The target is a STAS domain-containing protein from Nocardia. The site considered here is a largely hydrophobic patch where strand residues and their adjoining loops meet the end of a helix.

Target sequence: MSTVSLAHSHIANEMPGRRSRCTPNGNGRRTAGTGSTDCLIIAVTGELDMNGLPAFRTALSVAVDAAPPTVIVDLRHTRFLSVRNAVVLLDAVQRATRRGVGILVPNAPPAVERVLDVTGVRTLVHREPDPSSS

The binder is a 113-residue nanobody, starting from: DVQLVESGGGLVQPGGSLRLSCAASESISSIFFMAWYRQGPGEQRELVAVILSNGRTGYADSVKGRFTISRDNAKNMVYLLMSNLRPEDTAVYYCNRGNEGPWGQGTQVTVSS

Backbone model:
Amino acid sequence: MSTVSLAHSHIANEMPGRRSRCTPNGNGRRTAGTGSTDCLIIAVTGELDMNGLPAFRTALSVAVDAAPPTVIVDLRHTRFLSVRNAVVLLDAVQRATRRGVGILVPNAPPAVERVLDVTGVRTLVHREPDPSSS
Amino acid sequence: DVQLVESGGGLVQPGGSLRLSCAASESISSIFFMAWYRQGPGEQRELVAVILSNGRTGYADSVKGRFTISRDNAKNMVYLLMSNLRPEDTAVYYCNRGNEGPWGQGTQVTVSS
Repeated sequence: MSTVSLAHSHIANEMPGRRSRCTPNGNGRRTAGTGSTDCLIIAVTGELDMNGLPAFRTALSVAVDAAPPTVIVDLRHTRFLSVRNAVVLLDAVQRATRRGVGILVPNAPPAVERVLDVTGVRTLVHREPDPSSS
Repeated sequence: DVQLVESGGGLVQPGGSLRLSCAASESISSIFFMAWYRQGPGEQRELVAVILSNGRTGYADSVKGRFTISRDNAKNMVYLLMSNLRPEDTAVYYCNRGNEGPWGQGTQVTVSS
């Protein structure tokens, strides 16, 4: 069983030498101020199998159509990713590239990473460095 | 928190049209995106359409070309114009600020011949 959700993340401009990135957080509310970067997050928890495929495909399609600067596909809490869902992600990444939409996929659990590797998704998406690198 | 109330549902024949409304209790211009979802009998709730604060829109493949999401910031309203309705569009429709609760009561759309 899996949950596929759509969320908003926001990056504020910071002092020189600091990094800003889109992170999963928020209630879809824009922050006051300027220099912010907004992105849509598709977050998946649990086991993304054939039962979750329609929801995952739909979330990807909707997000890419809306064409925010960045879409984050957050699989960090995904315990299982079927090959068919990874192919759906691959197709969405290719469509996003043609539309100028950046796809960021943070490092995911090893089992999920293996599926992303064998399907070729890993080479086509932006990655967030592992914070622990341990 | 923003309160969201759905309305405009009803019984319609296949091929018909219906416009759903989502009334917000505060300015929607401060909300990055608004979305419509639907839940059919015995099914999981599914995303239908999104509209961003800058007016850009995205649609599920099953409704693309038939449904139009729009917004009216002056009235704090979000709309879903549904055209060429099919029996598989039968569902309770909800608006939300992403997949965040609480969900409203929704508005029932029934498409039957």

No experiments stand behind these structures or outcomes; both are predictions. Numbering is sequential along each chain, with no antibody scheme.

At the start, binder Phe32 and Phe33 in CDR1 lie against target His8 and Leu40. Binder Leu47 and Val50 meet target Val62, binder Leu52 and Arg56 cover target Ala66, and binder Lys64 forms a salt bridge with target Asp65.

The first mutant, phenylalanine 33 to leucine, is predicted to bind worse. Leucine still reaches target Ala7, His8 and Leu40, but misses Leu6. The pose shifts, and binder Asn99 loses its backbone hydrogen bond to that same residue, suggesting that the ring helps seat this version of the binder.

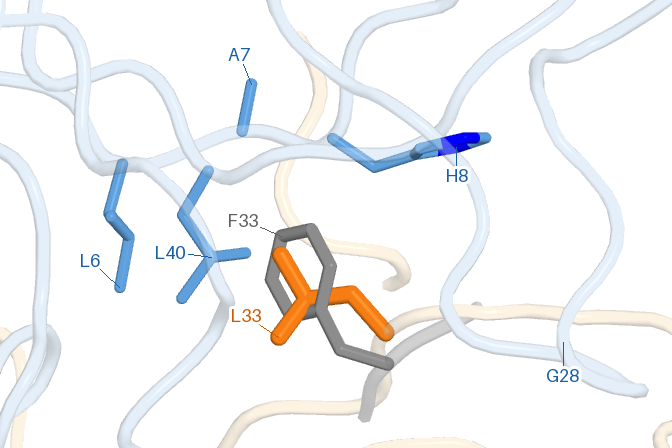
Phenylalanine 33 to leucine, with the old side chain gray, the new one orange, and target residues including Leu6, His8 and Leu40 blue. The close-ups each come from a single predicted structure, whose polar contacts are dashed; only those that persist from model to model count as bonds in the text.

Serine 30 to glutamine, in CDR1, strengthens predicted binding. Either residue makes a backbone hydrogen bond with target Arg30. Elsewhere, binder Arg56 trades packing against target Ala66 for a hydrogen bond to its backbone, but the contacts don't clearly explain the gain. This mutant becomes the current lead.

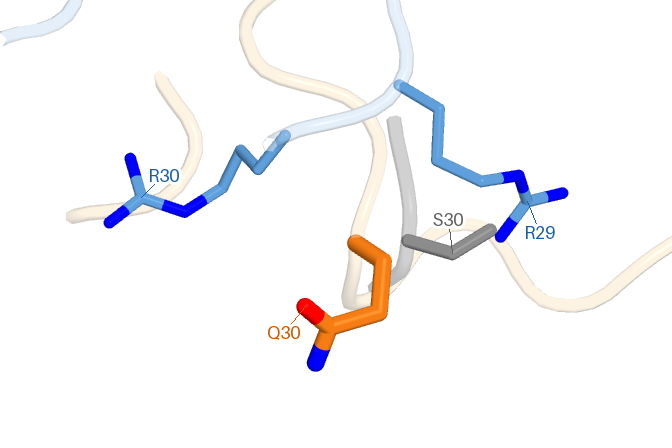
Serine 30 to glutamine, beside target Arg29 and Arg30.

With serine 27 to tryptophan, glycine 58 to leucine, tyrosine 59 to leucine and glycine 98 to isoleucine in place, the binder is expected to bind far worse than the current lead. No reliable pose emerges. Binder Gly58 and Tyr59 in CDR2 normally skim the target helix, so crowding there is possible, though any of the four replacements could be responsible.

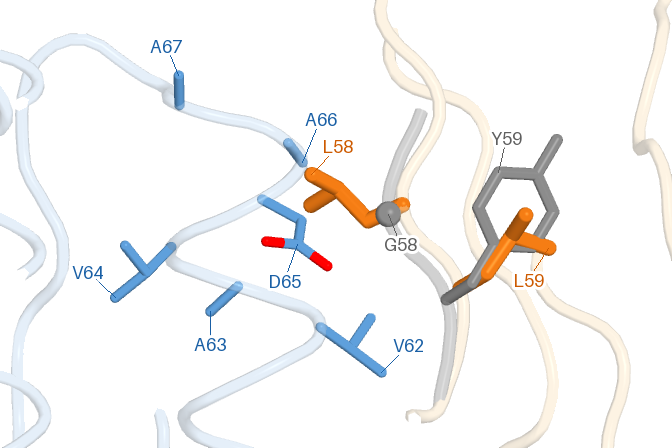
Glycine 58 and tyrosine 59 to leucine, overlaid on the lead's pose near target Val62, Asp65 and Ala66.

Arginine 56 to tryptophan with glycine 58 to lysine likely diminishes binding greatly, according to the prediction. The binder has no dependable placement. Tryptophan removes the arginine that donates a hydrogen bond to target Ala66, while lysine adds a long side chain close to the helix.

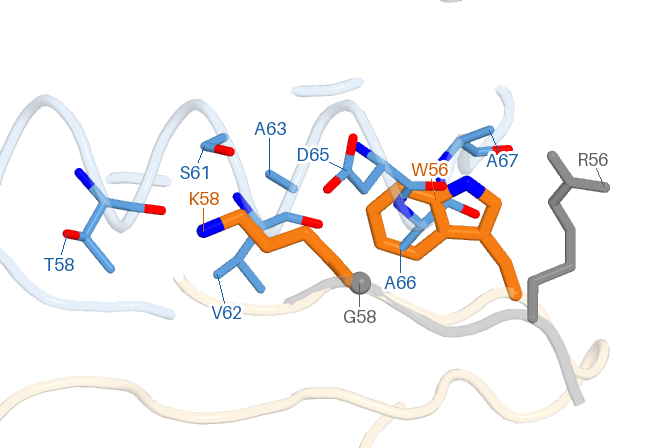
Arginine 56 to tryptophan and glycine 58 to lysine, overlaid on the lead's pose near target Val62, Asp65 and Ala66.

Glycine 58 to tryptophan alone seems to hurt badly in the model, leaving the pose unresolved. Glycine sits just against target Val62, Asp65 and Ala66, and its lack of a side chain probably lets CDR2 approach the helix closely.

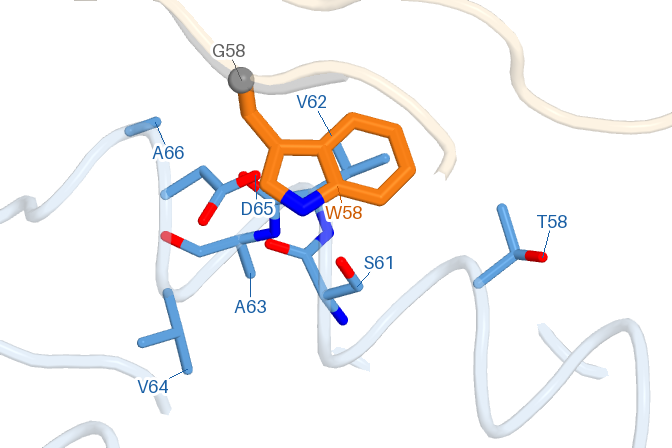
Glycine 58 to tryptophan, overlaid on the lead's pose near target Val62, Asp65 and Ala66.

Under phenylalanine 33 to alanine, computed affinity drops steeply, and no convincing complex forms. A methyl group presumably cannot fill the space the ring occupies against target Leu6, Ala7, His8 and Leu40, and nothing else is changed to compensate.

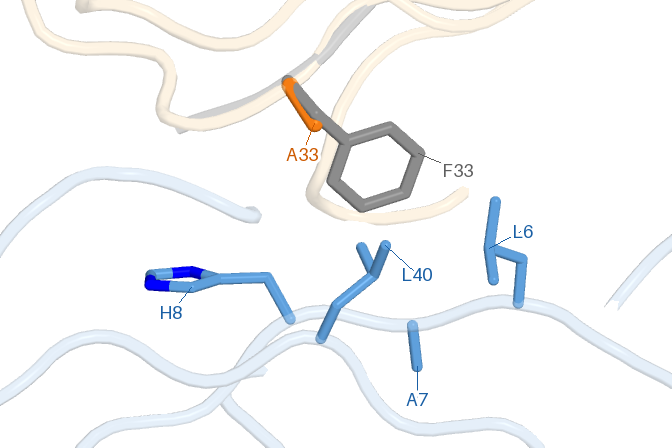
Phenylalanine 33 to alanine, overlaid on the lead's pose near target Leu6, Ala7, His8 and Leu40.

The mutant combining isoleucine 31 to arginine, serine 53 to alanine, tyrosine 59 to alanine and arginine 97 to tyrosine is predicted to bind worse. Binder positions 31 and 53 lose light contacts with target Gly28 through Arg30, and binder Thr57 loses its backbone hydrogen bond to target Ala66. Removing binder Arg97 should ease repulsion from target Arg29, but any benefit appears outweighed.

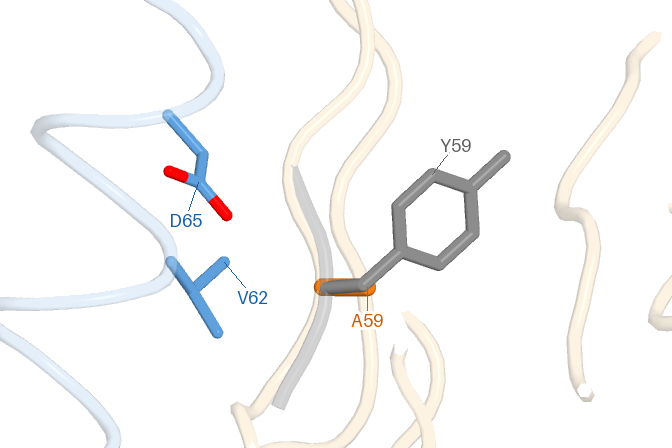
Tyrosine 59 to alanine, beside target Val62 and Asp65.

Together, glutamine 30 to asparagine, phenylalanine 33 to alanine, threonine 57 to alanine and glycine 98 to glutamate greatly weaken modelled binding. The pose is uncertain. Losing the ring already does this on its own, so we learn little about the other three replacements.

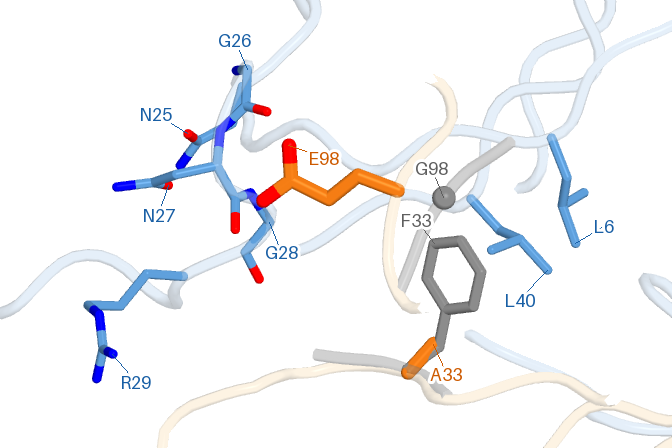
Phenylalanine 33 to alanine and glycine 98 to glutamate, overlaid on the lead's pose near target Leu6, Arg29 and Leu40.

With glutamine 30 to serine and phenylalanine 33 to isoleucine, the binder is expected to bind far worse, and it finds no settled pose. The first replacement undoes the earlier gain. The second puts a shorter, branched side chain where the flat ring spans four target residues, plausibly covering them less well.

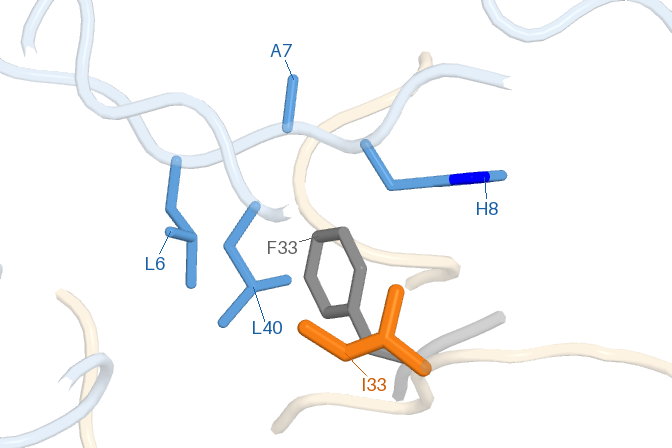
Phenylalanine 33 to isoleucine, beside target Leu6, Ala7, His8 and Leu40.

From what the model says, valine 50 to methionine with arginine 56 to leucine likely cuts binding sharply. There is no trustworthy complex to inspect. Leucine cannot reproduce arginine's side-chain hydrogen bond to target Ala66, and methionine may fit differently against target Val62, but these effects can't be separated.

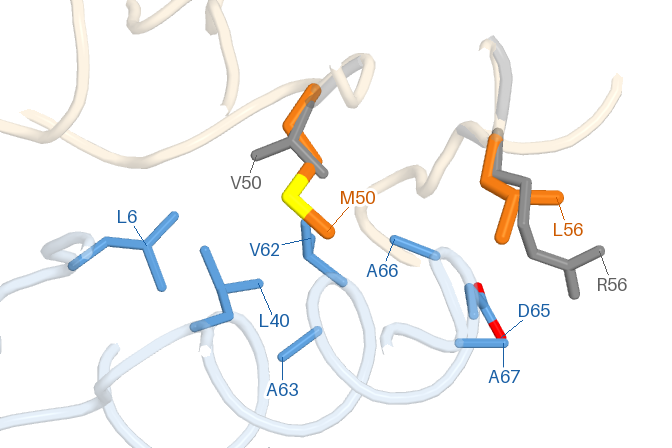
Valine 50 to methionine and arginine 56 to leucine, overlaid on the lead's pose near target Leu40, Val62 and Ala66.

Combining serine 53 to alanine, threonine 57 to leucine, arginine 97 to glutamine and glycine 98 to lysine seems to hurt predicted binding severely. Binder Thr57 normally pairs its backbone with target Ala66, and binder Gly98 in CDR3 grazes target Leu6. Added bulk could disturb either spot, though without a reliable pose that remains a guess.

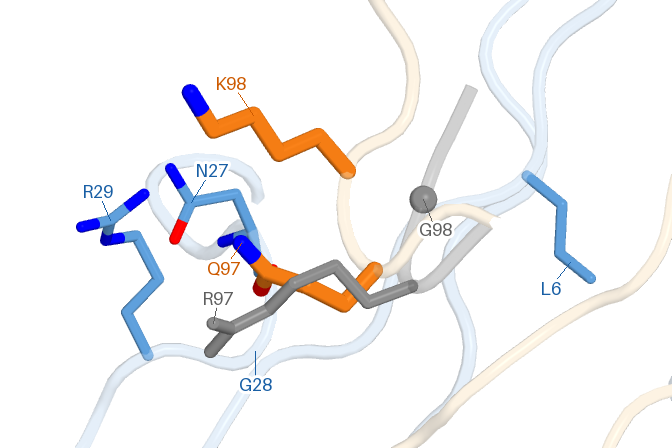
Glycine 98 to lysine and arginine 97 to glutamine, beside target Leu6, Gly28 and Arg29.

Under isoleucine 31 to valine, phenylalanine 33 to alanine, valine 50 to leucine and glutamate 100 to lysine, computed affinity goes up. Binder Ala33 packs against only target His8, but binder Leu50 now reaches target Leu6 and Leu40 as well as Val62. The longer CDR2 side chain plausibly takes over surface the ring vacates, which would explain why alanine is tolerated here.

The pose shifts, bringing binder Phe32 onto target Pro68 and costing binder Thr57 and Asp61 their hydrogen bonds to the target. Binder Val31 and Lys100 make only glancing contacts. No single replacement can take the credit, and all four carry forward into the current lead.

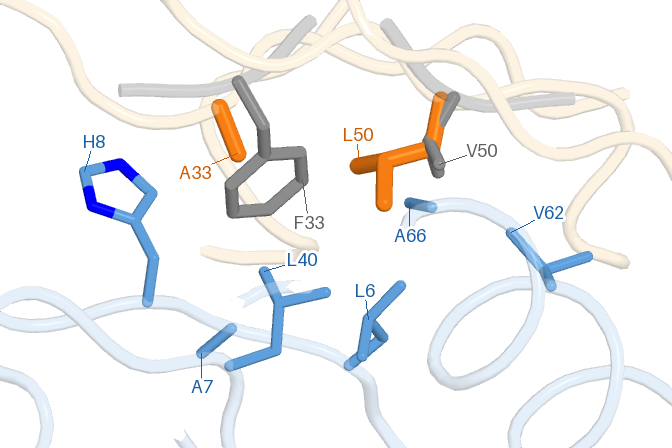
Phenylalanine 33 to alanine and valine 50 to leucine, beside target Leu6, His8, Leu40 and Val62.

The mutant with leucine 50 to methionine and arginine 56 to serine is predicted to bind about equally. Methionine keeps contact with target Leu6 and Leu40 while giving up Val62, and serine rests against target Ala66 without the hydrogen bond. That bond therefore looks dispensable in this setting. The current lead stays.

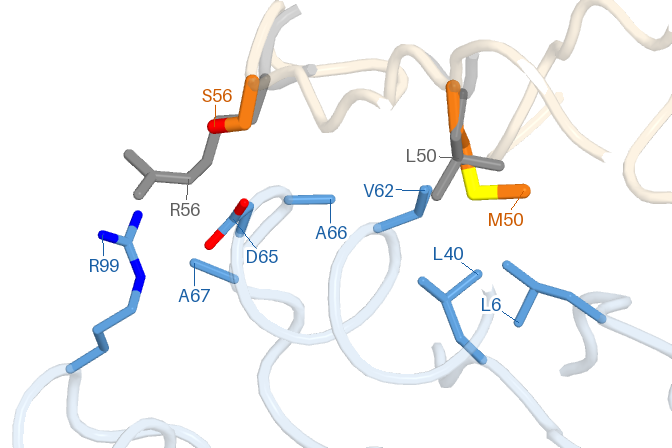
Leucine 50 to methionine and arginine 56 to serine, beside target Leu6, Leu40, Val62 and Ala66.

Leucine 52 to isoleucine with threonine 57 to alanine, both in CDR2, strengthens modelled binding. Isoleucine packs against only target Ala66, whereas leucine also reaches target Leu40 and Pro68. Binder position 57 brushes target Asp65 and Ala66 either way, so the contacts don't explain the improvement. Both replacements join the current lead.

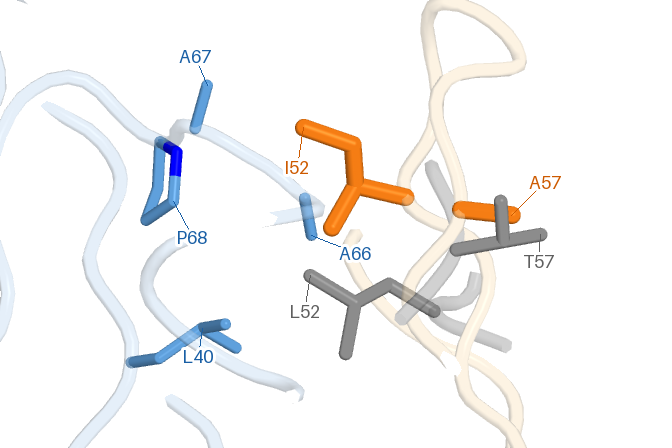
Leucine 52 to isoleucine and threonine 57 to alanine, beside target Leu40, Ala66 and Pro68.

With alanine 33 to proline, glycine 58 to alanine, tyrosine 59 to serine and glycine 98 to phenylalanine, the binder is expected to bind far worse. Binder Pro33 and Phe98 gain packing around target His8 and Leu40, and binder Ala58 presses on the helix. However, the pose moves, and binder Phe32 loses target Asp38, Cys39 and Leu40. The new contacts apparently displace more useful ones.

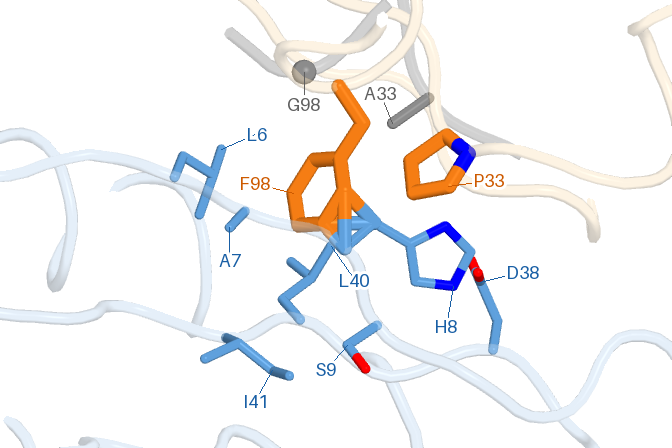
Glycine 98 to phenylalanine and alanine 33 to proline, beside target Leu6, His8, Asp38 and Leu40.

By the prediction, combining alanine 33 to valine, leucine 50 to tyrosine, arginine 56 to tyrosine and tyrosine 59 to arginine likely diminishes binding drastically. No credible pose remains. Rigid tyrosines may fit poorly where binder Leu50 meets target Leu6 and Leu40, or where binder Arg56 bonds to target Ala66 and Ala67, but neither replacement is tested alone.

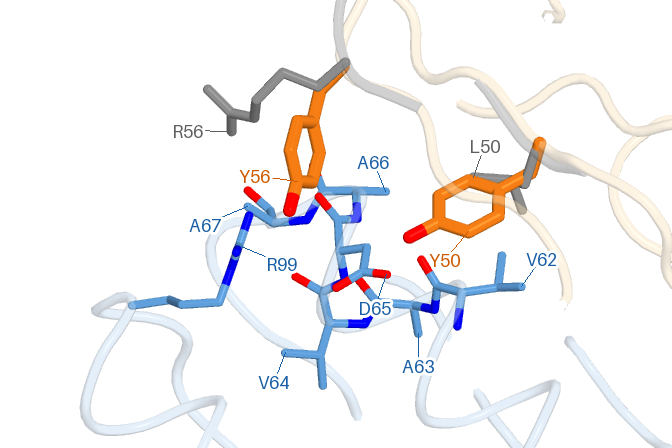
Arginine 56 and leucine 50 to tyrosine, overlaid on the lead's pose near target Val62, Ala66 and Ala67.

The best design overall carries Gln30, Val31, Ala33, Leu50, Ile52, Ala57 and Lys100, and is predicted to bind far better than the start, with a confidently modelled interface.

Final sequence: DVQLVESGGGLVQPGGSLRLSCAASESISQVFAMAWYRQGPGEQRELVALIISNGRAGYADSVKGRFTISRDNAKNMVYLLMSNLRPEDTAVYYCNRGNKGPWGQGTQVTVSS

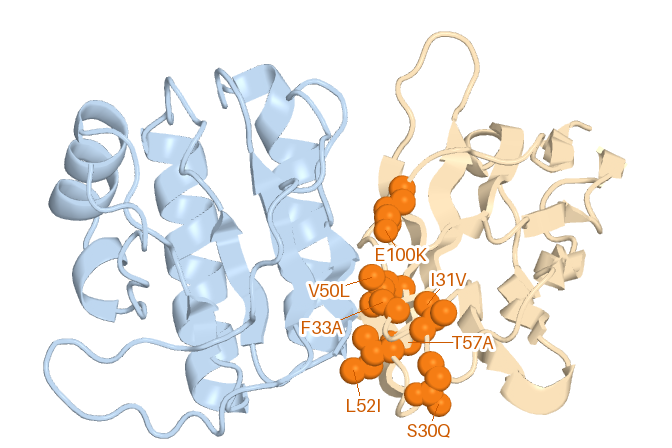
The final complex, with the target pale blue, the binder pale orange and side chains that differ from the start as orange spheres.

For this target, the predictions favor hydrophobic cover over its Leu6, Leu40 and Val62. On the binder, that means aromatic Phe32 against target Asp38 through Leu40 and Pro68, framework Leu47, and leucine or perhaps methionine at 50 paired with a small residue at 33. At the helix end, they favor binder Ile52 against target Ala66, binder Lys64 opposite target Asp65, and binder Arg56 bonding to the target backbone, although serine is tolerated there in one combination.

They argue against shrinking binder Phe33 while position 50 remains valine, dislodging binder Phe32, or adding bulk at binder Gly58. Keeping binder Gly98 also looks prudent, though its replacements are only ever tested alongside others.